The target is an integron protein from Erythrobacteraceae, possibly a single domain of it.

Target sequence: MLAACSQPQEDNAPADTAPVAAPAETVAPAPAAYDGPIPKPIRIGGDGPDFDACSTFAEVAEYDAEGEDKPYVHDAPSTSTKSRDILAAGQGVQICTSENGMSGIVYPGEDQTAADCGTAGPAATEENYTGPCRSGWVEKRFLETIAG

Starting binder: QSIYERLIRYMYEFLESLLERGKISYDFYQYFEQMIQRALRDPDNEKRMRRLLRKFANFVERYRRKHQ

Computed backbone of the complex, before any changes:
């Protein structure tokens, strides 16, 4: 005999029992602190030799230049690591990889053009970027994809 | 006459028009032009050509959504 007395007419709101949370609603733990190499090189060429070494062109979104929340370029995919640069709004970058909510980017410095970076051409194999342009890790939220 | 040649000519006309009107940056134009030039140097590589056309189509769709 089932517990028939467990069917009060308010059973569409089982307020008297602890709700059972669906296991699929349990989110993964918050991302852990980064424990990989510092600095972490930018991998390029992951799409193979028929495609550009970096897959995506993006531009830096508008941000409050007077505030503390800026598109710092970090040594590794963690905002707790040392920053090496701050990007300007509207600045173009190539996105080559991503990790931990951050984009691994390559972008020209003051005396360079995007063409100088060599990432618009293929890499023979996936490899660490060692070319002449600037690189590092920036939070994805600062980047607007223009062509991917 | 290759359909790819006509599509590439259209891509140039479209990108140059946007550049002249200040709607895209010169850095983006140069980036995309390098992809076009590499596809033209190996026109028998169908995989690269289709990837280029897909990138262009996705750019146009994002651009139109943004500027309605």
């Amino acid at each position: 005999m089932l517990a028939a007395c467990s069917q009060p007419q308010e059973d569409n709101a089982p307020a008297d029992t602890a709700p059972v949370a669906a296991p699929a609603e349990t989110v993964a733990p918050a991302p852990a602190a980064y424990d990989g190499p510092i600095p972490k090189p930018i991998r390029i060429g992951g799409d193979g030799p028929d495609f550009d070494a970096c897959s995506t062109f993006a531009e830096v979104a508008e941000y409050d230049a007077e505030g503390e929340d800026k598109p710092y370029v970090h040594d590794a995919p963690s905002t707790s690591t040392k920053s090496r640069d701050i990007l300007a709004a509207g600045q173009g970058v190539q996105i080559c990889t991503s990790e931990n909510g951050m984009s691994g980017i390559v972008y020209p410095g003051e005396d360079q053009t995007a063409a100088d970076c060599g990432t618009a051409g293929p890499a023979a194999t996936e490899e660490n970027y060692t070319g002449p342009c600037r690189s590092g890790w920036v939070e994805k939220r600062f980047l607007e994809t223009i062509a991917g | 006459q290759s359909i790819y040649e006509r599509l590439i000519r259209y891509m140039y006309e479209f990108l140059e028009s946007l550049l002249e009107r200040g709607k895209i940056s010169y850095d983006f134009y140069q980036y995309f032009e390098q992809m076009i030039q590499r596809a033209l140097r190996d026109p028998d590589n169908e995989k690269r050509m289709r990837r280029l056309l897909r990138k262009f189509a996705n750019f146009v769709e994002r651009y139109r959504r943004k500027h309605q």

All structures and outcomes here come from computational prediction, not from experiment.

Does Y31->E, replacing a binder tyrosine that rests against target F57 and Q94, weaken predicted binding? Yes, greatly. The variant has no reliable placement on the target. Glutamate probably cannot replace the ring's packing, and it brings negative charge to an already acidic surface.

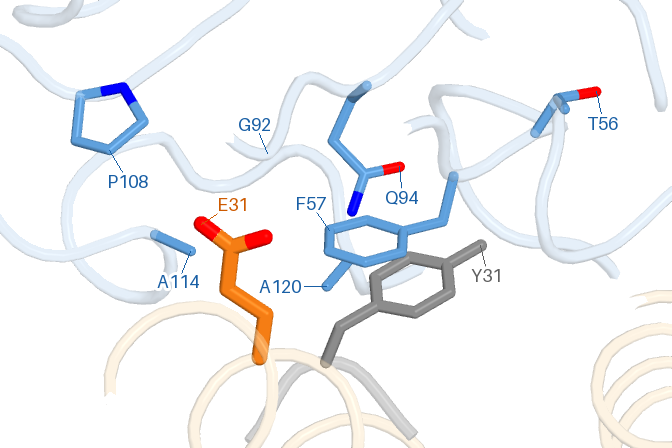
Y31->E near target F57 and Q94, with the old side chain gray, the new one orange and target residues blue. Each close-up shows one of several predicted models, with close polar atoms joined by dashes; a bond that most other predictions lack is treated as absent in the text.

Binder F28 touches target F57, I146 and A147, while Y31 touches F57 and Q94. Is F28->V with Y31->M harmful or helpful to the modelled complex? Very harmful. Again no convincing complex forms. Losing both rings probably leaves this hydrophobic patch poorly covered, though the blame cannot be divided between the mutations.

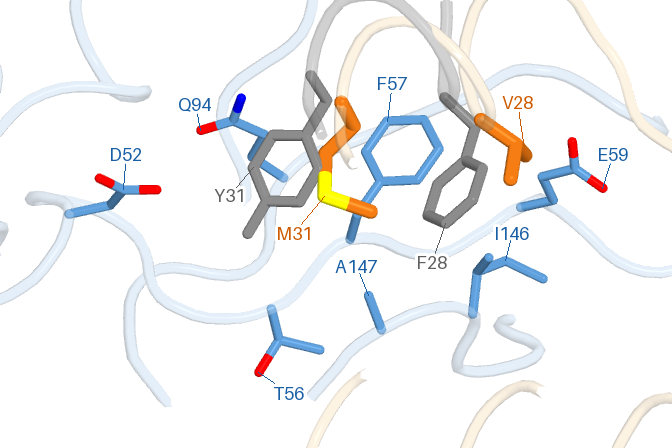
F28->V and Y31->M near target F57, Q94, I146 and A147.

Should K66->L, which replaces the binder's salt-bridge partner for target E144, count as a downgrade from the starting design? Yes, predicted binding is weaker, and the binder's position becomes uncertain. Leucine cannot pair with glutamate, so the lost charge may be responsible.

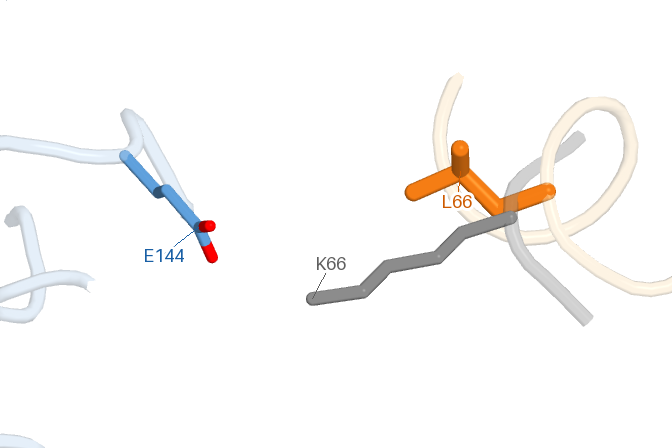
K66->L near target E144.

What happens to predicted binding with R51->H, where the binder's arginine pairs with target D47 and lies against F51? It improves, and this variant becomes the reference. Histidine keeps the F51 contact without the salt bridge. Binder R48 gains a salt bridge to target D52, while binder R38 loses its hydrogen bond to A120. A compact ring may let neighboring side chains settle more favorably.

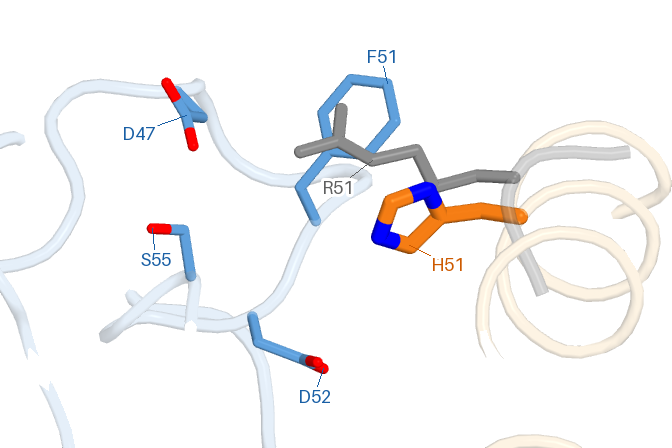
R51->H near target D47, F51 and D52.

Does Q34->A, trimming a binder side chain that touches target A115 and A120, make the binder less effective in the prediction? No, far more effective, so it is carried forward. Alanine touches only A115. Binder D27, R38 and H51 gain hydrogen bonds to target G92, P122 and D52 respectively, though M35 and R48 each lose a contact. A small, helix-favoring residue plausibly lets the second helix sit more snugly.

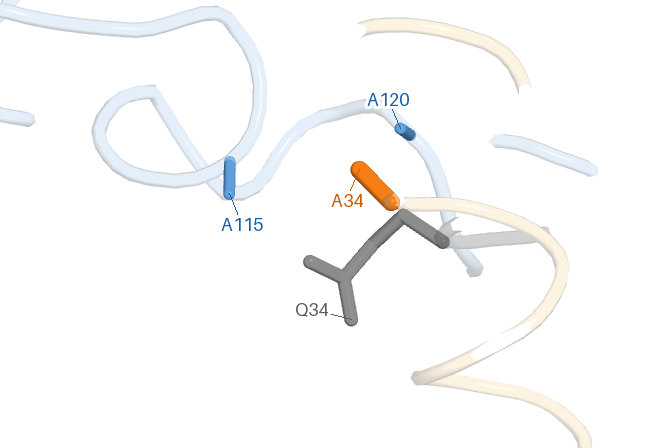
Q34->A near target A115 and A120.

Binder Q30 now touches target T113, and R48 pairs with D52 and touches P122. Does Q30->N with R48->F hurt or help the predicted complex? It helps, and both mutations join the reference. N30 only grazes the target, but F48 nestles against D50, F51, D52, G121 and P122. Binder Y31 gains a hydrogen bond to D52, while F59 and R62 loosen their contacts. The ring's broad packing is the likelier cause, although neither mutation is tested alone.

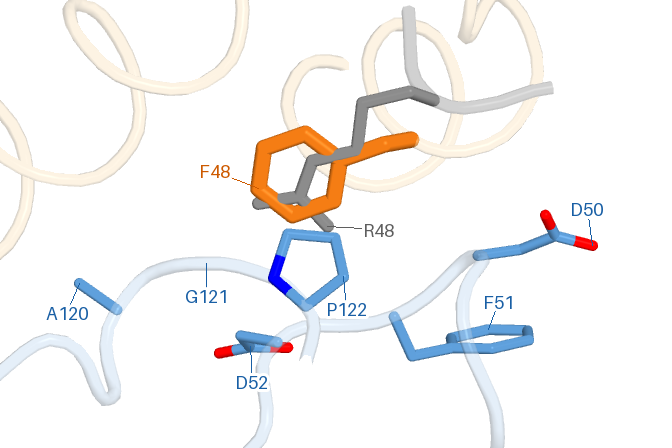
R48->F near target D50, F51, D52, G121 and P122.

Is S25->T with R62->K a step down, given that binder S25 hydrogen-bonds to target E59 and R62 just brushes T145 and I146? No, it is a lateral move in predicted binding, and the reference stays. Threonine keeps the E59 bond, and lysine bonds to the T145 backbone. Both mutations preserve the original chemistry, which may explain the indifference.

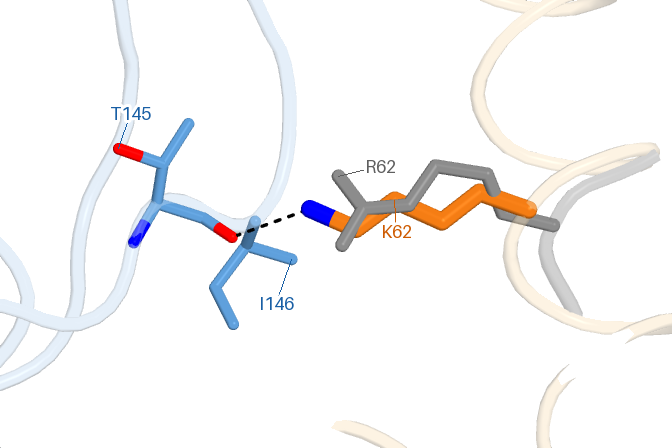
R62->K near target T145 and I146.

What does M35->R do to expected binding, where the binder's methionine lies against target A120? Very little, so it is not adopted. Arginine keeps that contact, forms a salt bridge with D52, and hydrogen-bonds to Q94 and the backbones of C54 and T119. Meanwhile binder D27 loses its bond to G92, and Y31 trades D52 for the S55 backbone. Those shifts, and the cost of taking a charge out of water, may offset the new bonds.

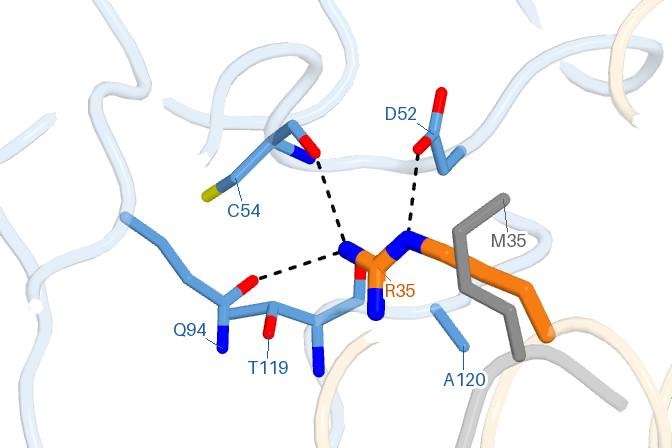
M35->R near target D52, C54, Q94, T119 and A120.

Binder S25 bonds to target E59, and F48 packs against the loops around F51 and P122. Do S25->A and F48->V together reduce predicted binding? Yes, sharply. Alanine cannot make the E59 bond, valine has no lasting contact with the target, and binder R38 comes away from G121 and P122. Valine is probably too short to reach these loops, but the lost hydroxyl may contribute too.

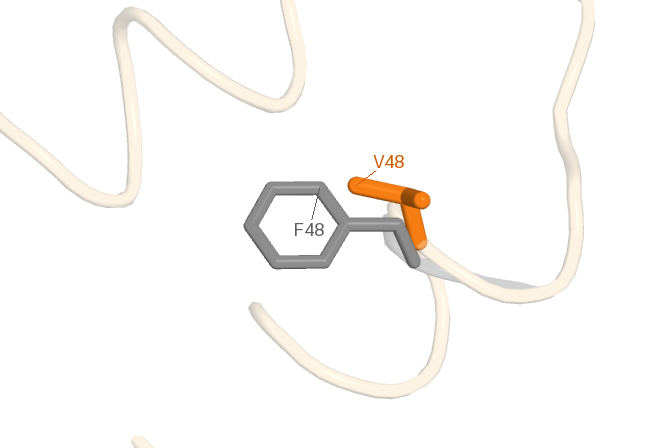
F48->V, with the old binder laid onto the new pose and no target residue near enough to draw.

Is F28->M with R62->Q harmful or helpful, when binder F28 covers target F57, I146 and A147 and R62 skims T145 and I146? Neither; the prediction is about level, and the reference stands. Methionine still reaches F57 and I146, while glutamine grazes I146. This suggests that a long hydrophobic side chain can stand in for the ring at position 28.

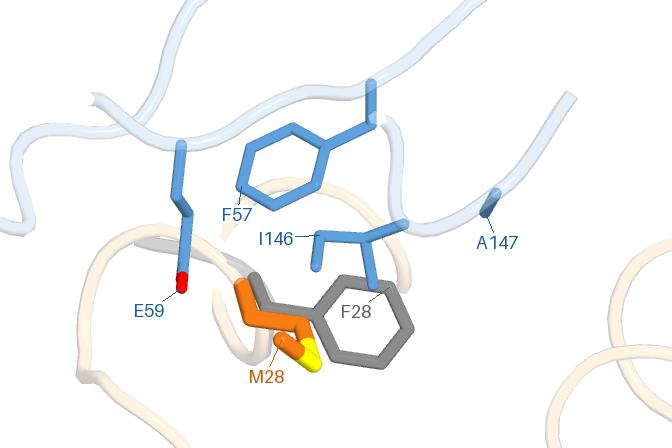
F28->M near target F57, I146 and A147.

Would M35->P, at the binder position facing target A120, be a downgrade? Yes, a large one in predicted binding. Proline still touches A120, and binder A34 loses contact with A114, but the contacts explain little. Proline lacks the backbone hydrogen that a helix needs, so it probably distorts the second helix.

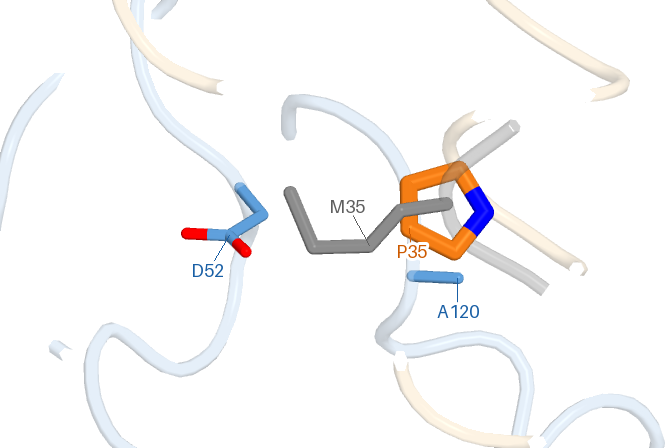
M35->P near target D52 and A120.

What happens to modelled binding with R62->V alone, given the binder arginine's faint contact with target T145 and I146? It is roughly unchanged, and the reference is kept. Valine makes no persistent contact, so the arginine apparently contributes little.

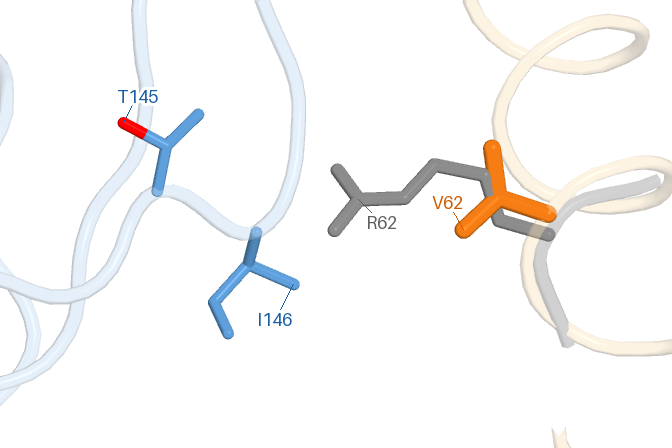
R62->V near target T145 and I146.

Does Y31->P make the binder less effective, now that its tyrosine bonds to target D52 and packs against F57, Q94 and A120? Yes, predicted binding is much weaker, with no dependable docking position. Proline removes the ring and probably bends the helix as well.

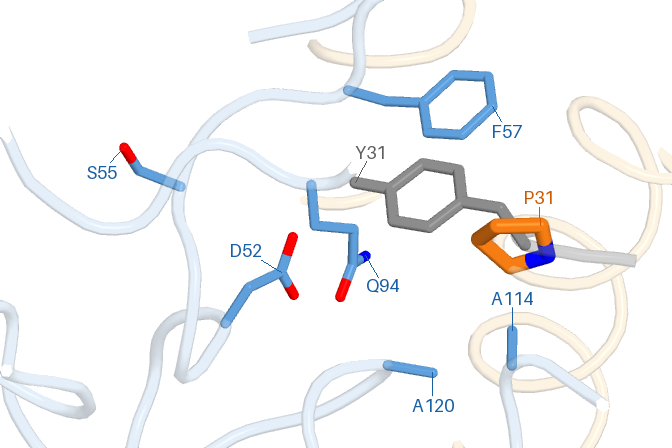
Y31->P near target D52, F57, Q94 and A120.

Is combining M35->R and R62->V, at the binder positions touching target A120 and skimming T145 and I146, bad or good for the predicted complex? Neither, so the reference holds. R35 rebuilds its network around D52, V62 touches I146, and binder Y31 again gives up its D52 bond. The mutations appear as neutral together as they are apart.

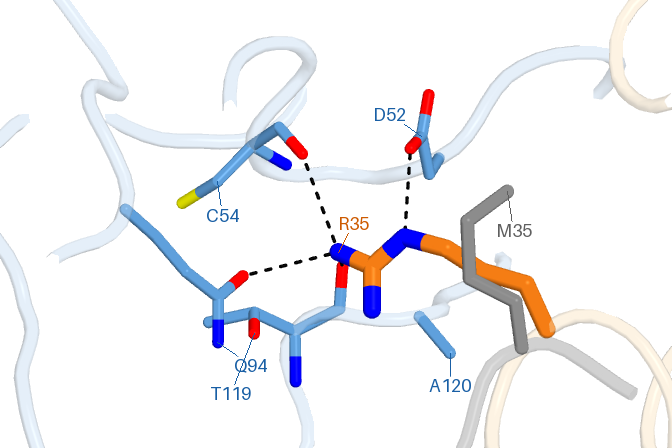
M35->R near target D52, C54, Q94, T119 and A120.

In the reference, binder Y4 and K66 have no lasting target contact, and R62 only brushes T145 and I146. Is Y4->L with R62->V and K66->R a downgrade? No, a sideways move in the prediction, and it is not kept. None of the new side chains engages the target steadily, which probably explains the tolerance. Unlike leucine, arginine also preserves the charge at position 66.

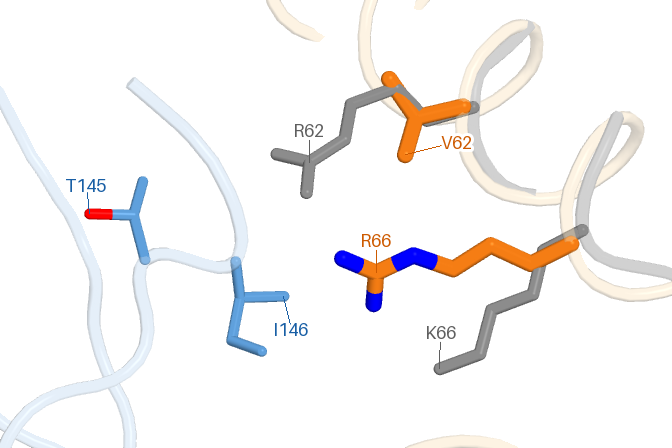
R62->V and K66->R, with target T145 and I146.

What happens to predicted binding with L7->I, M35->R and L53->I, where binder M35 touches target A120 and neither leucine has a steady target contact? It improves, making this the reference. R35 again bonds to D52, C54, Q94 and T119, and neither isoleucine engages the target. Since M35->R alone is neutral with the same contacts, they do not explain the gain. The isoleucines may adjust the binder's own packing, with or without help from R35.

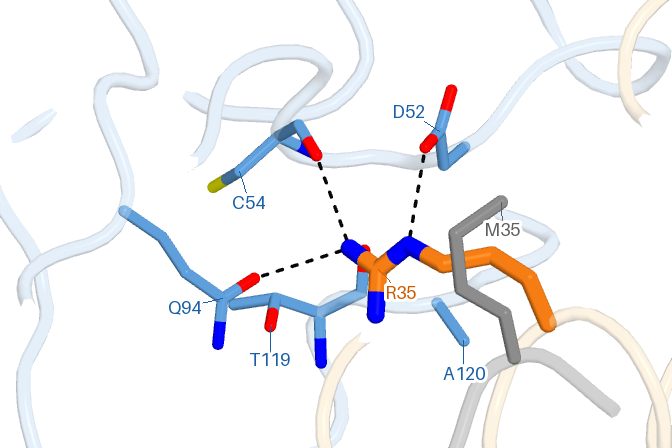
M35->R near target D52, C54, Q94, T119 and A120.

That variant is the best overall, carrying L7->I, Q30->N, Q34->A, M35->R, R48->F, R51->H and L53->I. Its interface is confidently modelled, and it is predicted to bind far better than the starting design.

Final binder: QSIYERIIRYMYEFLESLLERGKISYDFYNYFEARIQRALRDPDNEKFMRHLIRKFANFVERYRRKHQ

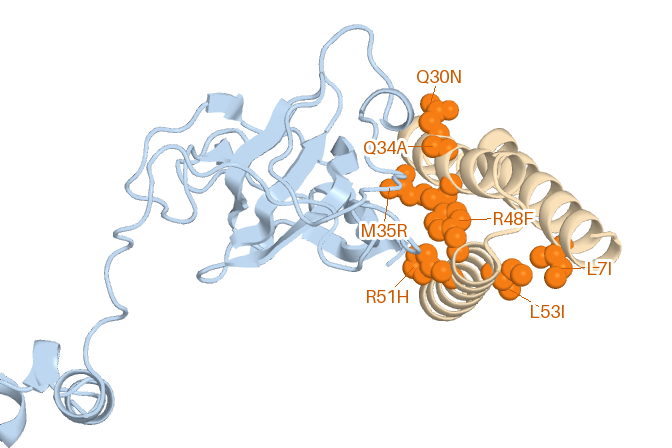
The final complex, with the target pale blue, the binder pale orange and the side chains that differ from the start as orange spheres.

So what does this target want from a binder? The predictions favor large side chains over target F57 and I146: tyrosine at binder position 31, and phenylalanine or methionine at 28. They favor a small alanine at 34 against target A115, histidine at 51 against F51, and probably phenylalanine at 48 against the D50 to D52 loop. Binder R38 bonds to the target's loop backbones, and K55 pairs with D52, though neither is varied. Arginine at 35 suits the polar groups around D52 but brings no gain alone, and position 62 is permissive.

The predictions argue against proline in the second helix and against replacing Y31. More tentatively, they discourage valine at 28 or 48, losing the hydroxyl at 25, and removing the positive charge at 66.